A phenylalanine, set between a proline and a cysteine on a target loop, was the landmark of this site. The target was a SpaA-like prealbumin fold domain-containing protein from a Saprospiraceae bacterium, possibly just one domain of it, and the binder was a 64-residue minibinder. All structures and effects on binding here were computational calls from a structure prediction model, not measurements.

Target sequence: MDKSSALIAVLLALLPSACQREELPSLPTEPPATYSTISVMVRLCDFSEDPFCEATTPIAGANVRIFASEKDLQFGEPVLFQKTTGGDGNARFDQLEGGRYYYLETQASQGIQASIESTPNNGIAYHEVLYFE

Starting binder: PEEYHVPTYNTKNLSEEQEKILKSNLEEIAERIAKKKNLEILEIFELESKEGYPIFQINFRKKQ

That phenylalanine, target Phe52, lay against binder Asn25, Glu28, Ile29 and Arg32, all on a helix whose earlier turns met target Phe47. The binder's first strand paired with the target strand running from Ile124 to Leu130, and its second and third strands rested against target Gln113 to Ile116. Each mutant was made from the best design so far, the incumbent, and compared with it.

## Mutant 1: position 18

Carrying glutamine 18 to glutamate, the binder was probably a stronger binder than the incumbent. This helix residue lay against target Phe47 before and after, so the contacts did not explain the gain. Glutamate keeps the shape of glutamine while adding a negative charge, which may have suited the helix or its surroundings. The mutant became the incumbent.

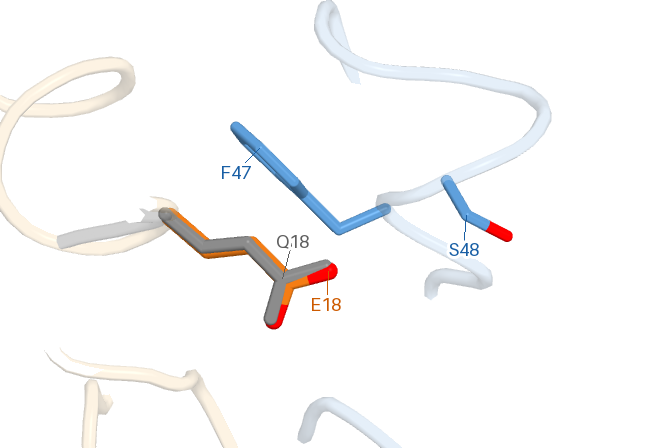
Glutamine 18 to glutamate beside target Phe47 and Ser48, with the old binder laid onto the new pose, the old side chain gray, the new one orange and target residues blue. Throughout, dashed lines are the polar contacts of just the one model drawn; the text goes by what most predictions agree on, which may be fewer bonds.

## Mutant 2: position 1

By the model's reckoning, the proline 1 to methionine mutant was as good a binder as the incumbent. The terminal proline had only grazed target Asn122 and Gly123, whereas methionine settled against Gly123. A contact at a presumably mobile chain end seemed to be worth little, and Pro1 stayed.

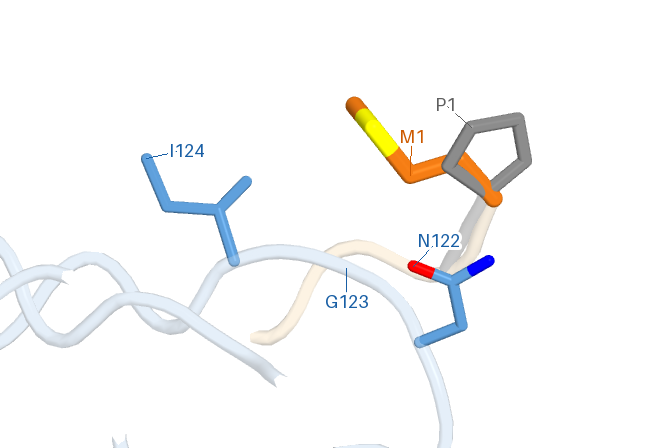
Proline 1 to methionine, with target Asn122, Gly123 and Ile124.

## Mutant 3: position 46

With glutamate 46 to phenylalanine in place, predicted binding was far weaker than for the incumbent. Neither side chain at this second-strand position made steady contact with the target, although binder Thr8 lost its hydrogen bond to the backbone of target Glu128. The cost was probably indirect, perhaps from replacing a charge with a greasy ring that had no steady partner. Glu46 was kept.

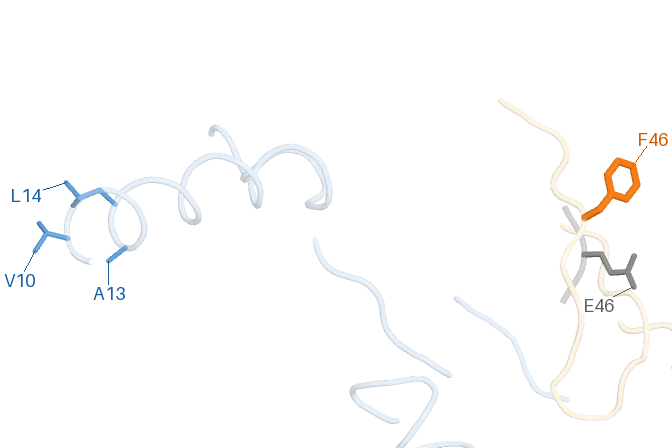
Glutamate 46 to phenylalanine, with target Val10, Ala13 and Leu14.

## Mutant 4: position 18

The computed change in binding for glutamate 18 to leucine was a large decrease. Leucine still leaned on target Phe47, but binder Tyr9 lost contact with target Cys53, and binder Asn13 with target Glu133. A hydrophobic residue might seem the natural neighbor for a phenyl ring, yet glutamine, glutamate and leucine all reached it, and the charged one fared best. The position appeared to reward a polar tip, and Glu18 remained.

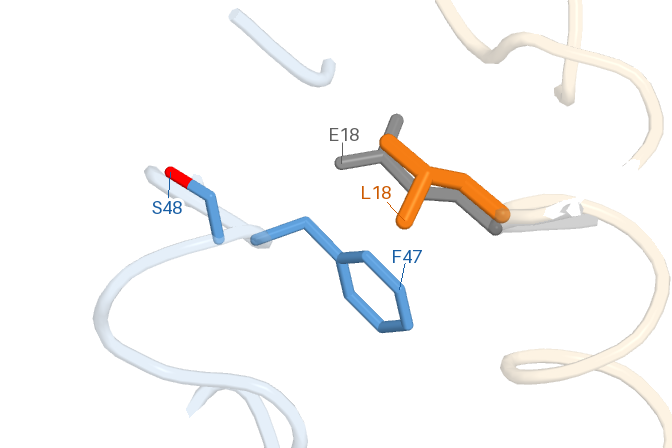
Glutamate 18 to leucine, with target Phe47 and Ser48.

## Mutant 5: position 4

The tyrosine 4 to arginine mutant's engagement with the target likely faded. In the first strand, tyrosine had spread across target Ser118, Thr119, Pro120 and Ala125 while its backbone paired with Ile124 and Tyr126. Arginine kept the pairing and the contacts with Pro120 and Ala125, and hydrogen bonded to the side chain and backbone of Ser118, but it let go of Thr119. Those polar bonds apparently did not make up for a broad, rigid ring, so Tyr4 stayed.

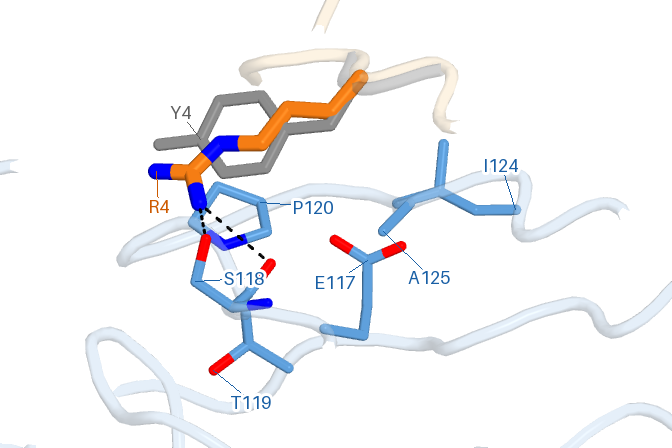
Tyrosine 4 to arginine, with target Glu117 to Pro120, Ile124 and Ala125.

## Mutant 6: position 2

Carrying glutamate 2 to arginine, the binder was probably far weaker than the incumbent. Glutamate had rested on target Pro120 and anchored the start of the strand through backbone hydrogen bonds with Asn122 and Ile124. Arginine merely brushed target Ile124 and Tyr126.

Binder Glu3 also left target Ile124, and binder Tyr4 left Ser118 and Thr119. New contacts, from binder His5 to target Glu128 and from binder Phe45 to target Ile116, did not compensate. The charge reversal seemed to have unseated the end of the strand, and it was dropped.

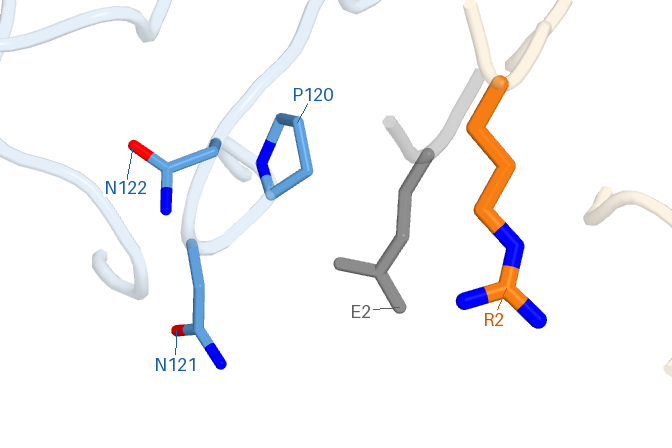
Glutamate 2 to arginine, with target Pro120, Asn121 and Asn122.

## Mutant 7: position 23

By the model's reckoning, the lysine 23 to serine mutant was a much weaker binder than the incumbent. This helix position had no lasting target contact in either form. Even so, binder Glu2 lost its backbone bond with target Asn122 and binder Tyr4 slipped off Ser118 and Thr119, while binder His5 gained a hydrogen bond to target Glu128. Serine favors helices less than lysine does, so a less settled fold might have shifted the strand. Lys23 was retained.

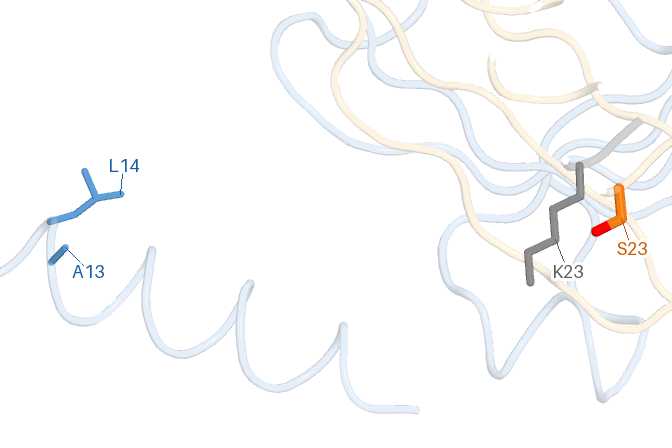
Lysine 23 to serine, with target Ala13 and Leu14.

## Mutant 8: position 13

With asparagine 13 to phenylalanine in place, modelled binding fell far below the incumbent's. From the loop after the first strand, asparagine had hydrogen bonded to the backbone of target Gln110 and Phe132 and nestled against Phe132 and Glu133. Phenylalanine, whose ring cannot make such bonds, only skimmed Gln110, Gly111 and Phe132.

Binder Thr8, Tyr9 and Lys50 each lost contact too, with target Glu128, Cys53 and Gln74 respectively, though binder Asn25 gained a bond to the backbone of target Pro51. The exposed backbone here appeared to need a small polar partner, and Asn13 stayed.

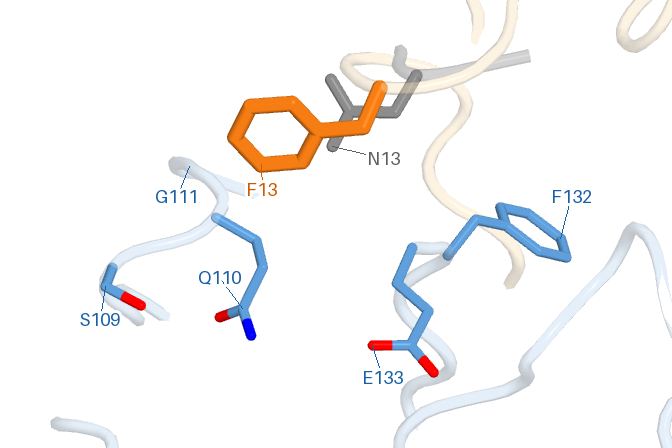
Asparagine 13 to phenylalanine, with target Ser109 to Gly111, Phe132 and Glu133.

## Mutant 9: position 51

For glutamate 51 to aspartate, the predicted change in binding was a steep drop. Both acids made only glancing contact with target Ile112, but the neighboring binder Lys50 came away from target Gln74. Since the charge was unchanged, the shorter side chain may have reshaped this loop, although the contacts hardly accounted for so large an effect. The incumbent stood.

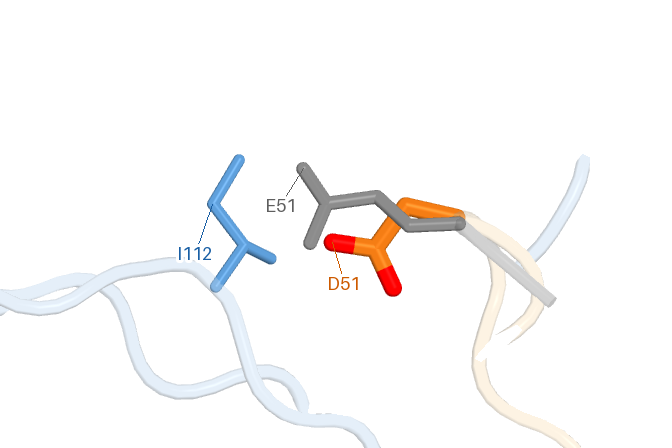
Glutamate 51 to aspartate, with target Ile112.

## Mutant 10: position 5

The histidine 5 to methionine mutant's engagement with the target likely fell away sharply. Histidine had lain against target Tyr126 across the paired strands, while methionine turned to Glu128. Trading ring-to-ring contact for a nonpolar chain beside an acidic residue was a plausible cause. His5 was kept.

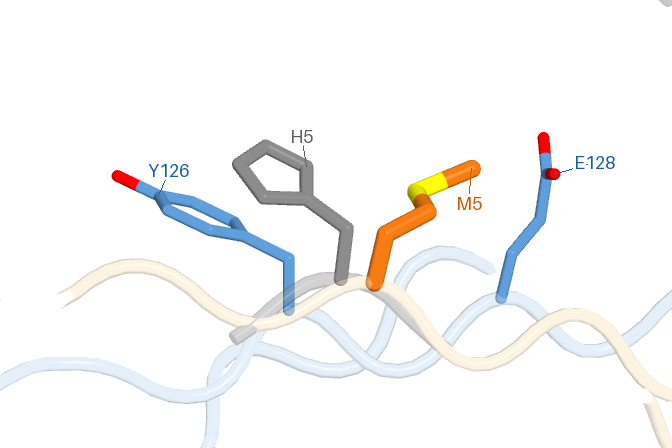
Histidine 5 to methionine, with target Tyr126 and Glu128.

## Mutant 11: position 50

Carrying lysine 50 to asparagine, the binder probably held the target far more weakly than the incumbent did. Lysine had reached out from a loop to form a salt bridge with target Glu105, hydrogen bond to the backbone of Leu73 and lie along Leu73 and Gln74. Asparagine, short and neutral, scarcely reached Leu73 and Gln74 and made neither bond. Binder Tyr9 and Asn13 also lost their contacts with target Cys53 and Glu133. Length and positive charge both seemed to matter, and Lys50 remained.

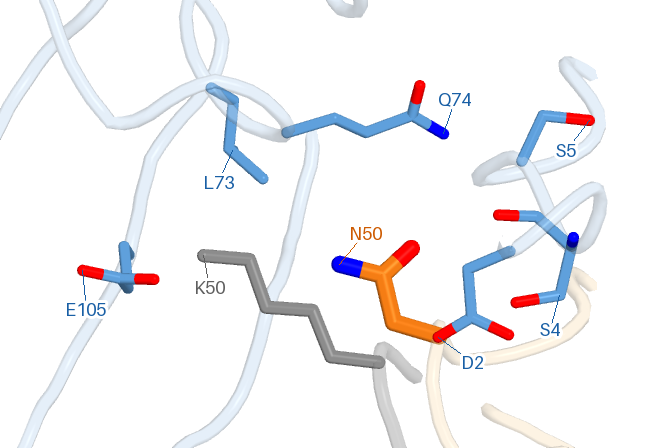
Lysine 50 to asparagine, with target residues including Leu73, Gln74 and Glu105.

## Mutant 12: position 9

By the model's reckoning, the tyrosine 9 to phenylalanine mutant bound far less well than the incumbent. Either ring sat against target Cys53, Leu130 and Phe132, and the mutant even added a hydrogen bond from its backbone to Gln113. Farther along the strand, however, binder Glu2 lost its backbone bond with target Asn122, and binder Tyr4 lost Thr119. The local contacts did not explain why the hydroxyl mattered. Tyr9 stayed.

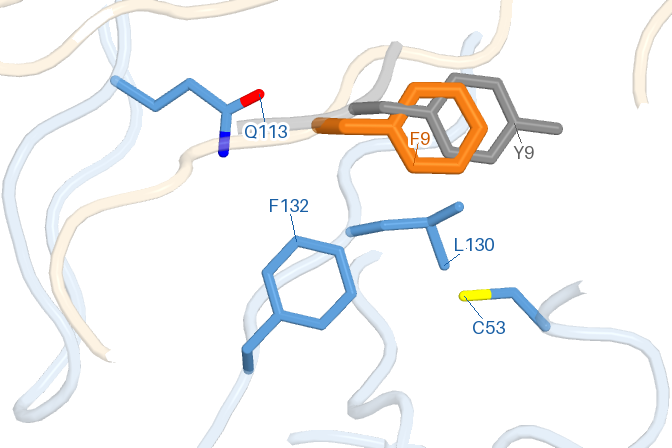
Tyrosine 9 to phenylalanine, with target Cys53, Gln113, Leu130 and Phe132.

## Mutant 13: position 4

With tyrosine 4 to isoleucine in place, binding was expected to be far weaker than for the incumbent. Isoleucine still met target Pro120 and Ala125 and paired with Tyr126, but it lost Ser118, Thr119 and the backbone pairing with Ile124. The longer arginine had reached Ser118 and cost less, which suggested that reach across this patch counted for more than hydrophobicity alone. Tyrosine covered it most fully and was retained.

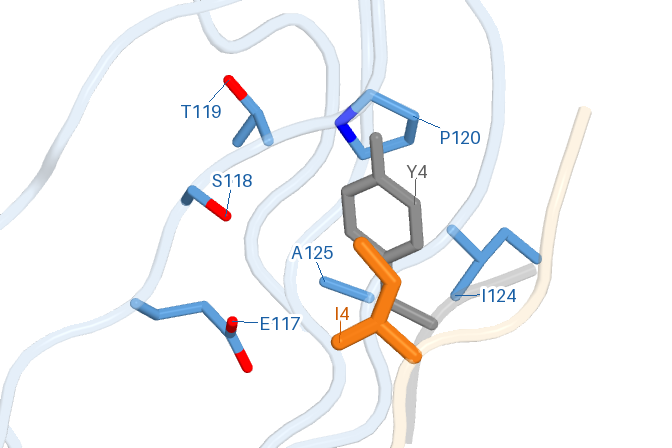
Tyrosine 4 to isoleucine, with target Glu117 to Pro120, Ile124 and Ala125.

## Mutant 14: position 8

The computed change in binding for threonine 8 to serine was an increase. In the incumbent, threonine had touched target Ser115 and hydrogen bonded to the backbone of Glu128, in addition to its main-chain pairing with Glu128 and Leu130. Serine kept only the pairing, but bonded to target Gln113 through both its side chain and its backbone.

Threonine had made those Gln113 bonds in the starting design, so they were recovered rather than new. Removing the methyl group may have let the hydroxyl and backbone settle more easily toward Gln113. This mutant, with Ser8 and Glu18, became the incumbent.

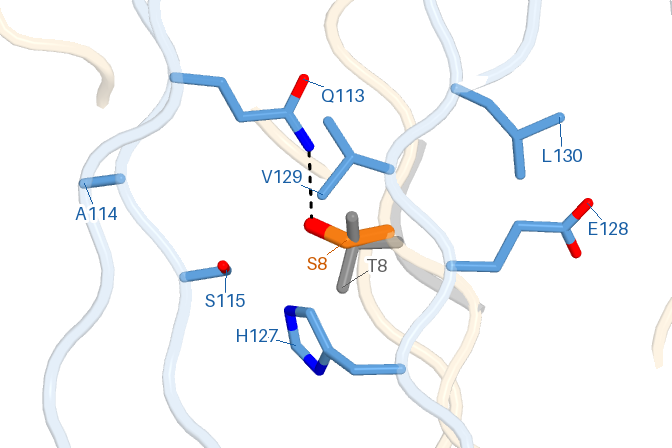
Threonine 8 to serine, with target Gln113 to Ser115 and His127 to Leu130.

## Mutant 15: position 14

The leucine 14 to asparagine mutant's engagement with the target likely weakened greatly. Leucine, in the loop before the helix, had nestled against target Phe47 and Phe132. The mutant could not be placed on the target with any confidence, so its contacts were unknown. A polar amide was presumably a poor substitute beside these aromatic rings, and Leu14 stayed.

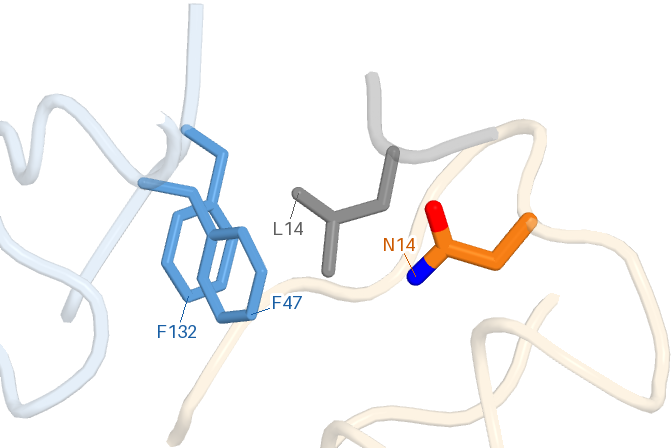
Leucine 14 to asparagine, with the mutant laid onto the earlier design's pose beside target Phe47 and Phe132.

## Mutant 16: position 7

Carrying proline 7 to alanine, the binder was probably stronger than the incumbent. Both residues only grazed target Glu128 and Leu130. Elsewhere, binder Glu51 came to rest on target Ile112, and binder Val6 left target Glu117. Proline lacks a backbone amide hydrogen and restricts the shape of a strand, so its removal may have eased the pairing. Ala7 joined the incumbent.

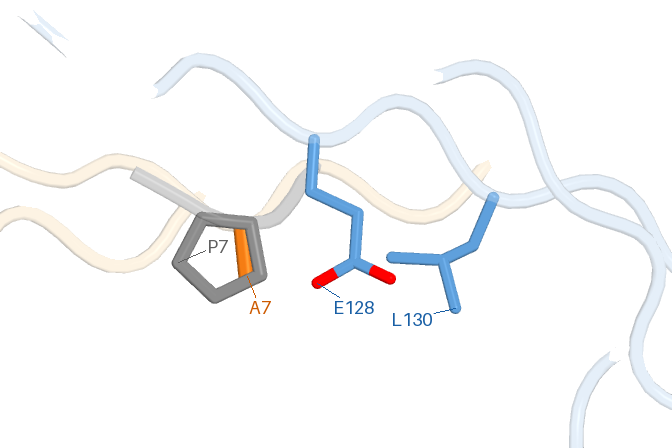
Proline 7 to alanine, with target Glu128 and Leu130.

## Mutant 17: position 7

By the model's reckoning, the alanine 7 to tyrosine mutant was about as good a binder as the incumbent. Tyrosine made real contact with target Glu128 and Leu130, binder Val6 regained target Glu117, and binder Asn10 gained a hydrogen bond to target Gln113. These additions brought no clear advantage, suggesting that the earlier gain had come from losing proline rather than from anything special about alanine. Ala7 was kept.

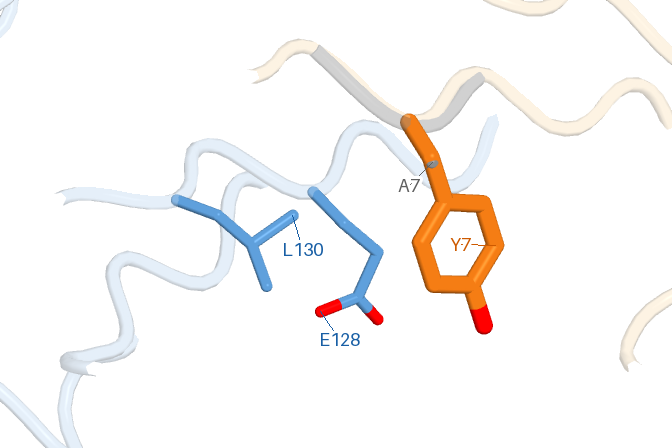
Alanine 7 to tyrosine, with target Glu128 and Leu130.

## The final design

The best design carried glutamine 18 to glutamate, threonine 8 to serine and proline 7 to alanine. It was predicted to bind far better than the starting design, and its modelled interface was confident.

Final binder: PEEYHVASYNTKNLSEEEEKILKSNLEEIAERIAKKKNLEILEIFELESKEGYPIFQINFRKKQ

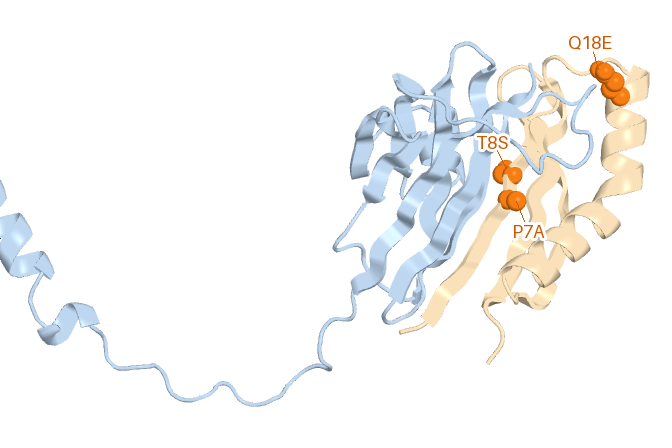
The whole final complex, with the target pale blue, the binder pale orange and the side chains that differ from the start as orange spheres.

## What the target wanted

The predictions favored a binder strand paired along target Asn122 to Leu130. On that strand they favored glutamate over arginine at position 2, a broad tyrosine ring at 4 by target Pro120, histidine at 5 against target Tyr126, and tyrosine with its hydroxyl at 9. Position 7 accepted alanine or tyrosine in place of proline, and position 8 did best with a small hydroxyl facing target Gln113.

Beyond the strand, they favored asparagine at 13 for the backbone of target Gln110 and Phe132, hydrophobic leucine at 14 against target Phe47 and Phe132, glutamate at 18, and a long, positive lysine at 50 for target Glu105. The binder's helix contacts around target Phe52, and its Arg32 salt bridge to target Glu54, were present at both start and finish but were never tested by mutation.

The predictions went against hydrophobic replacements at binder positions 5, 13, 18 and 46, and against shortening Lys23, Lys50 or Glu51. Positions with little or no target contact were not necessarily safe to change, and extra contact at positions 1 and 7 brought no predicted gain in binding.